A phenylalanine on a β-strand, set among isoleucines and leucines, marked the site that a 67-residue helical minibinder occupied on the Arabidopsis thaliana UPF0725 protein At4g17990.

Target sequence: MEDDEKCREFWSRVAESQGFDVEHLMDDKPKSCLLDYQNSDFDTEVFLNAKLGIHKYNMLQGTNLQLSCIEKCNSRITTVCIGYYITLVAKDPSAGGSLVTFQTKVVHEDYSKINTLTVYLARLKSQPPPDEEIGGAKTGLGSSILGTCIHPCKSVSSKSVETEENVKQPNERLKARNAVFYIRYRYYPNKGRAPKGNGHKPPRDRIAIIKRTMDIQGLLTLEFDTRYAKTLL

Starting binder: DDDDDDDEIRFIIKLFLFLLFTGSWSENEDEGLDGFEEMYENGTLSPEEARVFMQLKAMQDAYSSSS

Folding the sequences together gives this model.
């Protein structure tokens, strides 16, 4: 009621910086607004999502920005979603190692056995409007041309199945905008829940499927799918 | 029963991103986490990369040692 209006006003103020600058708002944050703020000691998820945002930018712009450090992060938390707004410093090796401030928004959607990470924003802070796609049309056309499924090139058990064995450029497969990855891993059914007894099950090999897609508008999505891992049992 | 799936996919997400961003590997069958142990011990991984590696190893070791 009154909290709902205060929460709408809070999110409106957050939106004034497109979600990135919230530290000055945290003292007045309504308790019903689930927003976390970090400026140090970042979770490993924040580090990995920062790299994912840079990954999208590098793919679209043909650059090789490298993460130097994370300045701050805020995350908007819901039952099935976490939106990460990350401000970081990147280094550009092709420009003599010059440092640039970079912003990225990554949303993690958790639907149990299917999770997605979607990069909605990846830009230099001094840049014009977000998703100014220098290669936007090229990205869409390139996606159609590069829509070939790339074989899994990474595996915990290091075993992979390739559908295009004639391709010998592993690093070029990792750069494809649309790719399917397979991770073979060992699953232990009795993880700490049945410490006793002869009822334990032997470990089993499972395969997770990860799809990386870049749509016509340059939206990068990673879909993690473990549904098929159970069907191999 | 249901809790196993949540832990499993979180491990896969962290593992995939770690492998994607820290590994410049070939399609070698031995490139799982074992391929990064030497990089960890040599200090080749950044502090953040090392933290991700240690979390992945702890999750993996907990699985294998709970038999």
């Amino acid at each position: 009621m009154e909290d709902d209006e205060k929460c709408r006003e809070f999110w409106s103020r957050v939106a004034e910086s497109q979600g990135f600058d919230v530290e000055h708002l945290m003292d007045d944050k309504p308790k019903s607004c689930l927003l976390d703020y970090q400026n140090s000691d970042f979770d490993t998820e924040v580090f990995l999502n920062a790299k994912l945002g840079i990954h999208k930018y590098n793919m679209l712009q043909g650059t090789n920005l490298q993460l130097s450090c994370i300045e701050k992060c805020n995350s908007r938390i819901t039952t099935v979603c976490i939106g990460y707004y990350i401000t970081l410093v990147a280094k550009d090796p092709s420009a003599g190692g010059s440092l640039v401030t970079f912003q990225t928004k990554v949303v993690h959607e958790d639907y149990s056995k299917i999770n997605t990470l979607t990069v909605y924003l990846a830009r230099l802070k001094s840049q014009p409007p977000p998703d100014e796609e220098i290669g936007g049309a090229k990205t869409g056309l390139g996606s159609s041309i590069l829509g070939t499924c790339i074989h899994p090139c990474k595996s915990v058990s290091s075993k992979s199945v390739e559908t295009e064995e004639n391709v010998k450029q592993p690093n070029e497969r990792l750069k494809a905008r649309n790719a399917v990855f397979y991770i073979r891993y060992r699953y232990y059914p009795n993880k700490g829940r049945a410490p006793k007894g002869n009822g334990h099950k032997p470990p089993r090999d499972r395969i997770a499927i990860i799809k990386r897609t870049m749509d016509i508008q340059g939206l990068l999505t990673l879909e993690f799918d473990t549904r098929y891992a159970k069907t191999l049992l | 029963d249901d809790d196993d799936d949540d832990d499993e996919i979180r491990f896969i997400i962290k593992l995939f991103l770690f492998l994607l961003f820290t590994g410049s590997w070939s399609e070698n069958e031995d490139e799982g986490l074992d391929g990064f142990e030497e990089m960890y011990e040599n200090g080749t991984l950044s502090p953040e990369e090392a933290r991700v590696f240690m979390q992945l190893k702890a999750m993996q070791d907990a699985y294998s040692s709970s038999s």

That residue, the target's F224, met I9, I13 and F16 of the binder's first helix, while the third helix lay against target T44, F47 and L48. Every structure and binding outcome here was predicted, and none was measured.

## Candidate 1

The starting binder received D to E at position 5, F to V at position 16 and W to Q at position 25. D5 had touched target K113, F16 had filled the hydrophobic patch around F224, and W25 had lacked a steady partner. Carrying these mutations, the binder was predicted to bind like the start, which remained the running best. V16 kept only target I210 and F224, a loss perhaps offset by E5's salt bridge to K113.

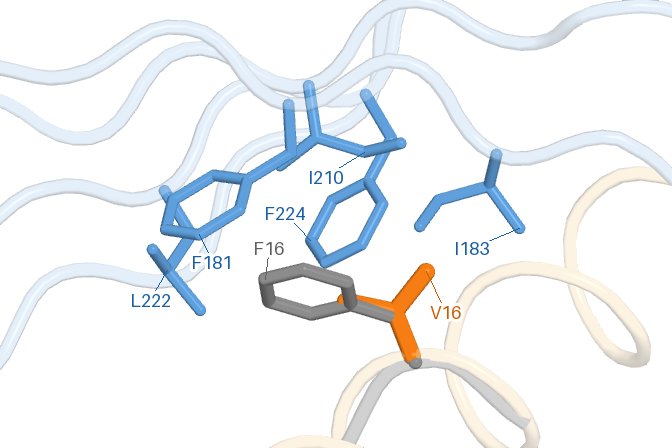
F to V at position 16 near target F181, I210 and F224, with the old side chain gray, the new orange and target residues blue. Only one of the repeated predictions is pictured each time, with dashes for its possible hydrogen bonds; some don't hold up in repeat predictions, and the text doesn't count them.

## Candidate 2

Y to M at position 63 replaced a third-helix ring resting on target Y188. Under this variant, the modelled interaction was essentially unaffected, and the start was retained. Methionine only grazed Y188, suggesting that the ring had contributed little.

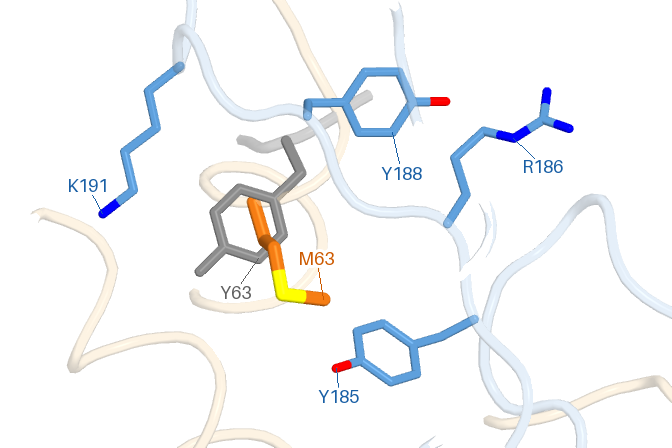
Y to M at position 63 near target Y185, R186 and Y188.

## Candidate 3

L to M at position 19 altered a first-helix residue with no lasting target contact. It probably improved predicted binding slightly, giving a new running best. The flexible methionine reached target K159, possibly using the lysine's hydrocarbon stem.

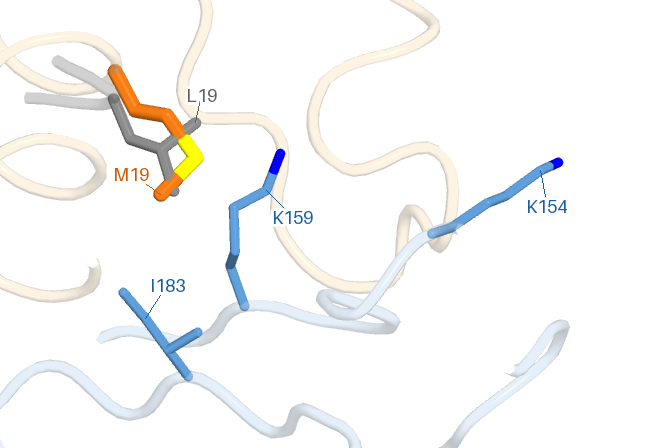
L to M at position 19 near target K154, K159 and I183.

## Candidate 4

D to S at positions 2 and 4 accompanied E to V at position 29. D2 had been unengaged, D4 had hydrogen-bonded to target Y187, and E29 had brushed target residues 157 to 159. For this binder, the set helped predicted binding and was carried forward.

In a shifted pose, V29 of the second helix made a backbone-to-backbone hydrogen bond with target R184 and lay against Y185, while binder L20 and W25 gained packing. Backbone pairing beside a nonpolar contact may have explained the gain, though no mutation was isolated.

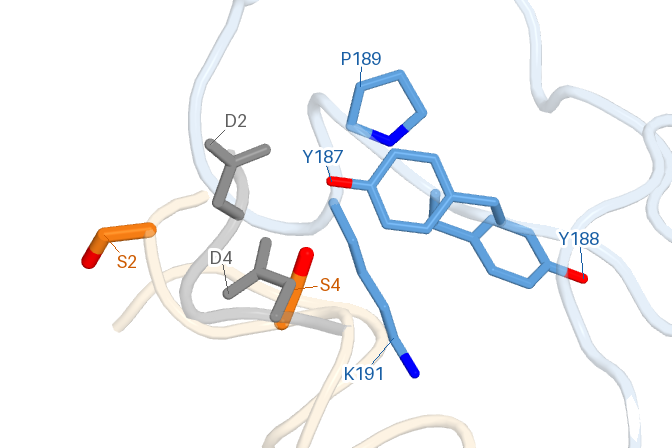
D to S at positions 2 and 4, with target Y187 and K191.

## Candidate 5

The mutations were I to Y at position 13, E to M at 27, V to E at 29 and S to Y at 65. I13 had touched target N115 and F224, E27 and V29 had bonded to target R184's backbone, and S65 had been free. Carrying these, the binder was predicted to bind far worse than the running best and was dropped. Y13 gained hydrogen bonds, but the pose moved. Losing the R184 pairing and E27's salt bridge to target R173 plausibly outweighed them.

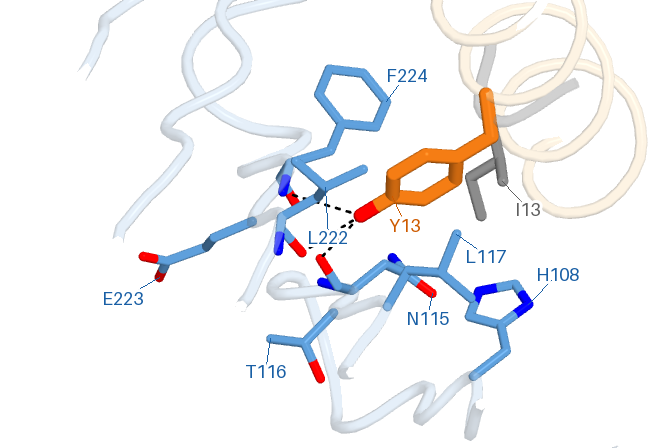
I to Y at position 13 near target N115, L117 and F224.

## Candidate 6

D to M at position 1, D to E at 5 and R to K at 51 changed a free terminus and the partners of target K113 and T44, respectively. The computed interaction was about the same, so the running best stood. E5 let go of K113, while K51 still touched T44, apparently an adequate substitute for arginine.

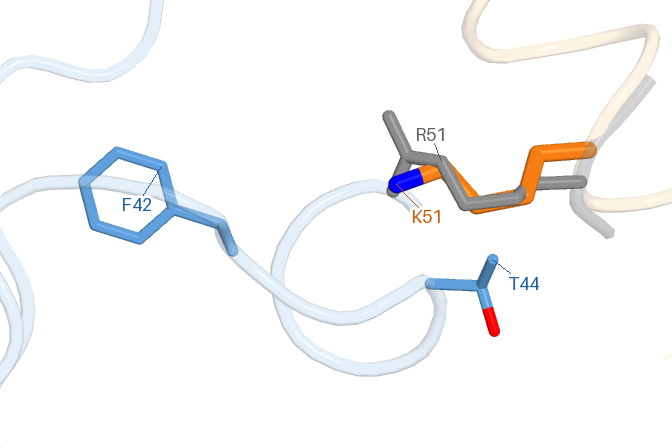
R to K at position 51 near target F42 and T44.

## Candidate 7

I to V at position 9 came with V to M at 29, E to R at 48 and S to A at 64. On the target, I9 had spanned K113 to N115, F224 and T226, and the others had met R184, F47 and Y188, respectively. The set probably impaired modelled binding and was discarded. The shorter V9 reached only N115 and M29 lost the backbone pairing, either of which could have been costly.

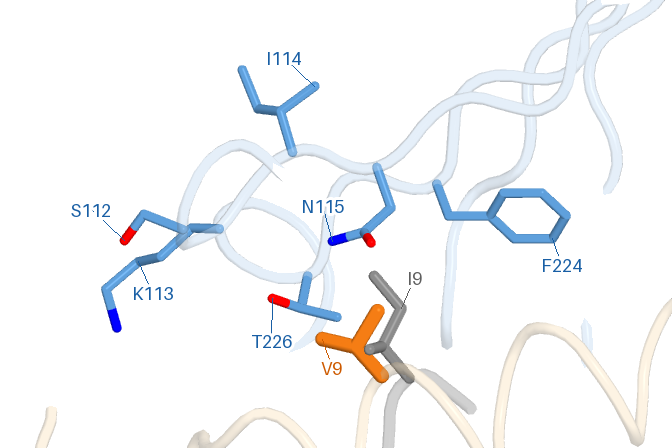
I to V at position 9 near target I114, N115 and F224.

## Candidate 8

This candidate combined F to W at position 21, G to V at 23, Y to Q at 63 and S to N at 65. F21 had lain along target L48, K51, L52 and H55, G23 had skimmed target L174, and Y63 had bonded to target R186's backbone. The combination greatly hindered predicted binding and was not kept. W21 lost L48, and Q63 moved to target T148 and I150. Added bulk at positions 21 and 23 may have displaced the binder.

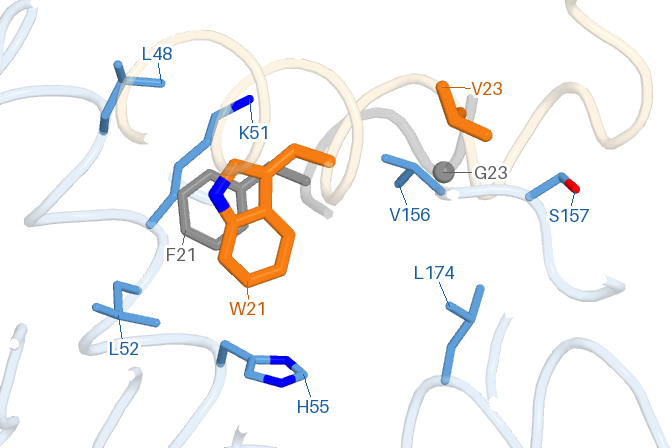
F to W at position 21 and G to V at 23, with target L48, H55 and V156.

## Candidate 9

D to E at position 5 joined G to E at 35, Q to E at 55 and Y to M at 63. D5 had touched target K113, G35 had been free, and Q55 and Y63 had hydrogen-bonded to target T44 and R186, respectively. Carrying these, the binder was predicted to bind slightly better and became the running best.

The longer E5 formed a salt bridge with target R206, and E55 held T44 despite the like charge of target E45 nearby. E5 had also appeared in neutral candidates, so the cause remained uncertain.

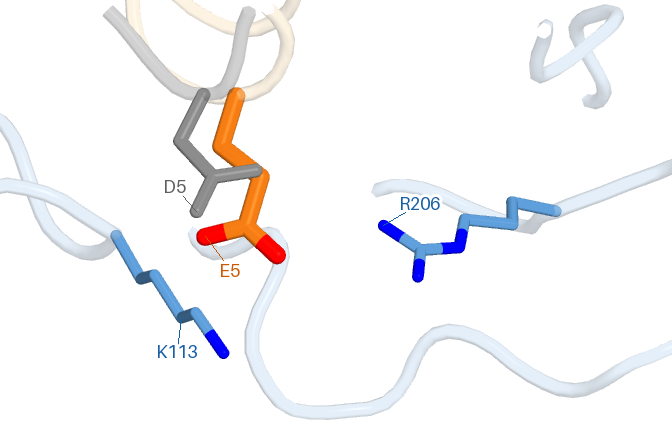
D to E at position 5 near target K113 and R206.

## Candidate 10

The mutations were M to R at position 39, R to K at 51, M to E at 54 and S to R at 64. Neither methionine had engaged the target, R51 had bonded to target F42's backbone, and S64 had touched target Y188. Under this variant, the predicted interaction was little changed, and nothing was adopted. R64 gained a hydrogen bond to Y188 as K51 lost that to F42, perhaps an even trade.

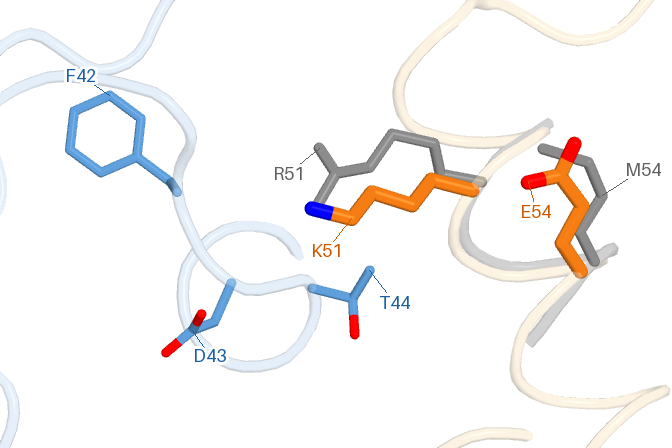
R to K at position 51 and M to E at 54, with target F42, D43 and T44.

## Candidate 11

R to K at position 51 and S to R at 64 recurred with S to A at 65, where serine had grazed target K191. They probably made no difference to computed binding and were set aside. K51 added a salt bridge to target D41, but binder E5 and D7 lost theirs, possibly cancelling it.

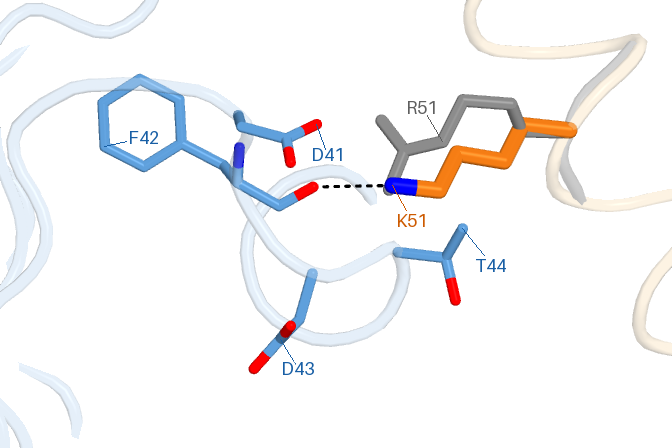
R to K at position 51 near target D41, F42 and T44.

## Candidate 12

I to F at position 13 and F to W at 16 enlarged neighbours of target F224, alongside S to Y at 65. For this binder, they hindered predicted binding and were rejected. F13 reached target H108, while W16 gained target R212 and lost F224. The larger rings may have crowded an already filled patch.

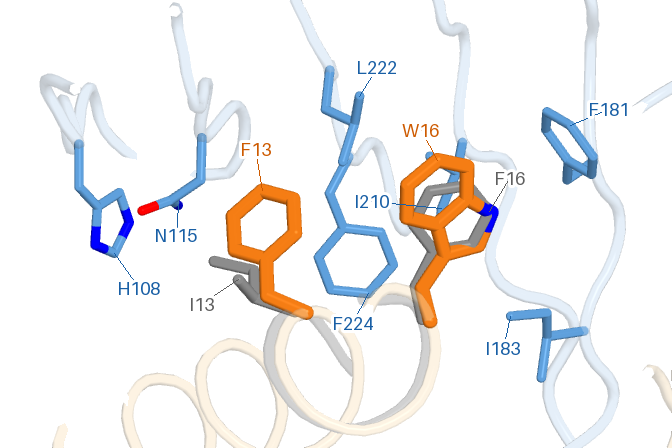
I to F at position 13 and F to W at 16, with target H108, F181 and F224.

## Candidate 13

I to M at position 12 came with E to Y at 49, R to S at 51 and A to W at 62. On the target, I12 had covered I183, Y185 and A208, and the others had lain by F47, T44 and K191, respectively. Carrying these, the binder was expected to bind like the running best, which stayed. M12 preserved isoleucine's contacts, and Y49's hydrogen bond to target K51 may have offset S51's shorter reach.

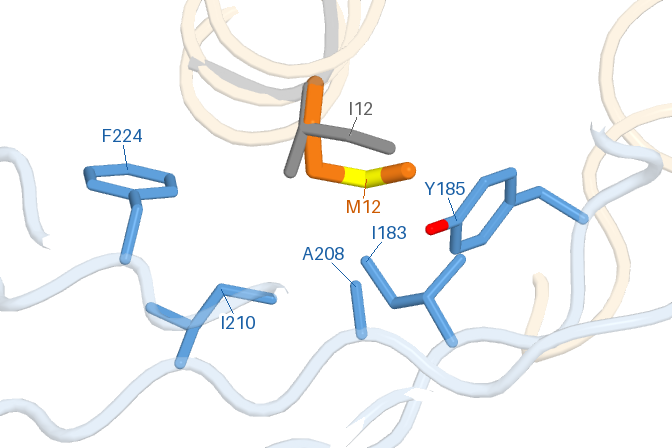
I to M at position 12 near target I183, Y185 and A208.

## Candidate 14

The mutations were I to N at position 9, F to I at 16 and 21, and M to W at 63. I9 and F16 had flanked target F224, F21 had rested on the helix bearing target L52 and H55, and M63 had brushed target Y188. Under this variant, the modelled interaction was disfavoured, and the running best held. Polar N9 kept only F224, I16 lost it, and I21 lost L52 and H55. Thinner hydrophobic packing was the likely reason.

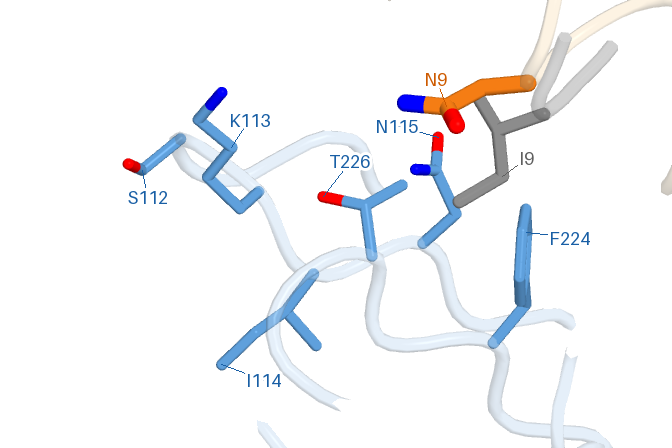
I to N at position 9 near target I114, F224 and T226.

## Candidate 15

S to R at position 64, against target Y188, now appeared alone. It probably made no difference to predicted binding and was not retained. Arginine again hydrogen-bonded to Y188, while E5 lost its salt bridge to target R206, with no evident net benefit.

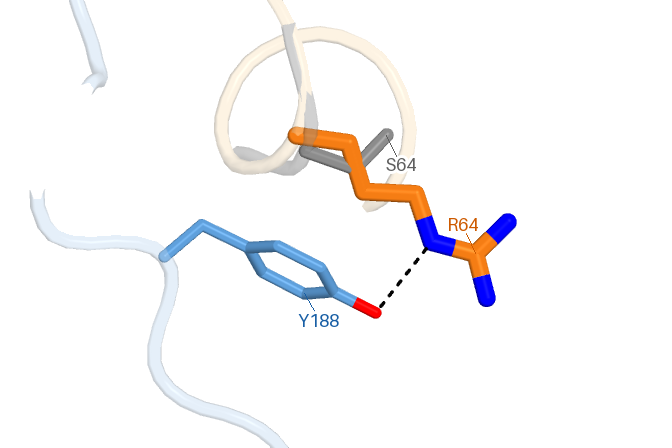
S to R at position 64 beside target Y188.

## Candidate 16

W to F at position 25 and D to E at 30 accompanied S to R at 64. The loop residue W25 had covered target P170, L174, F181 and I183, and D30 had skimmed target R186. For this binder, the set was computed to be binding-neutral and was left behind. E30 settled against R186, and F25 kept tryptophan's partners, suggesting that a smaller ring sufficed.

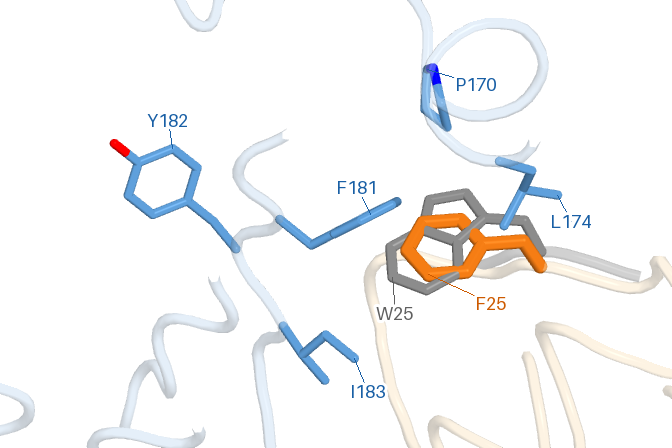
W to F at position 25 near target P170, L174, F181 and I183.

## The design and the site

Candidate 9 was the overall best, predicted to bind far better than the start. It combined its own mutations with those of candidates 3 and 4.

Final binder: DSDSEDDEIRFIIKLFLFMLFTGSWSENVDEGLDEFEEMYENGTLSPEEARVFMELKAMQDAMSSSS

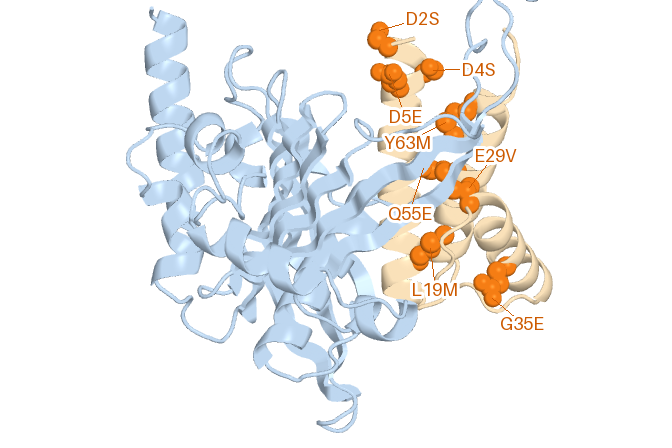
The final complex, with the target pale blue, the binder pale orange and side chains differing from the start as orange spheres.

The predictions favoured a hydrophobic first-helix face, with binder I9, I13 and F16 around target F224, isoleucine or methionine at position 12, and F21 against the target's helix. They also favoured binder E27 and V29 pairing with target R184's backbone, beside tryptophan or phenylalanine at position 25. Acidic binder residues 5, 7 and 8 complemented target K191 and R206, while positions 51, 63 and 64 tolerated change.

The predictions argued against a smaller or polar residue at position 9, aromatics at 13, and replacing F21 or V29, although each warning came from combined mutations. Position 16 was less clear, since valine appeared in a neutral candidate, but isoleucine and tryptophan in poorer ones.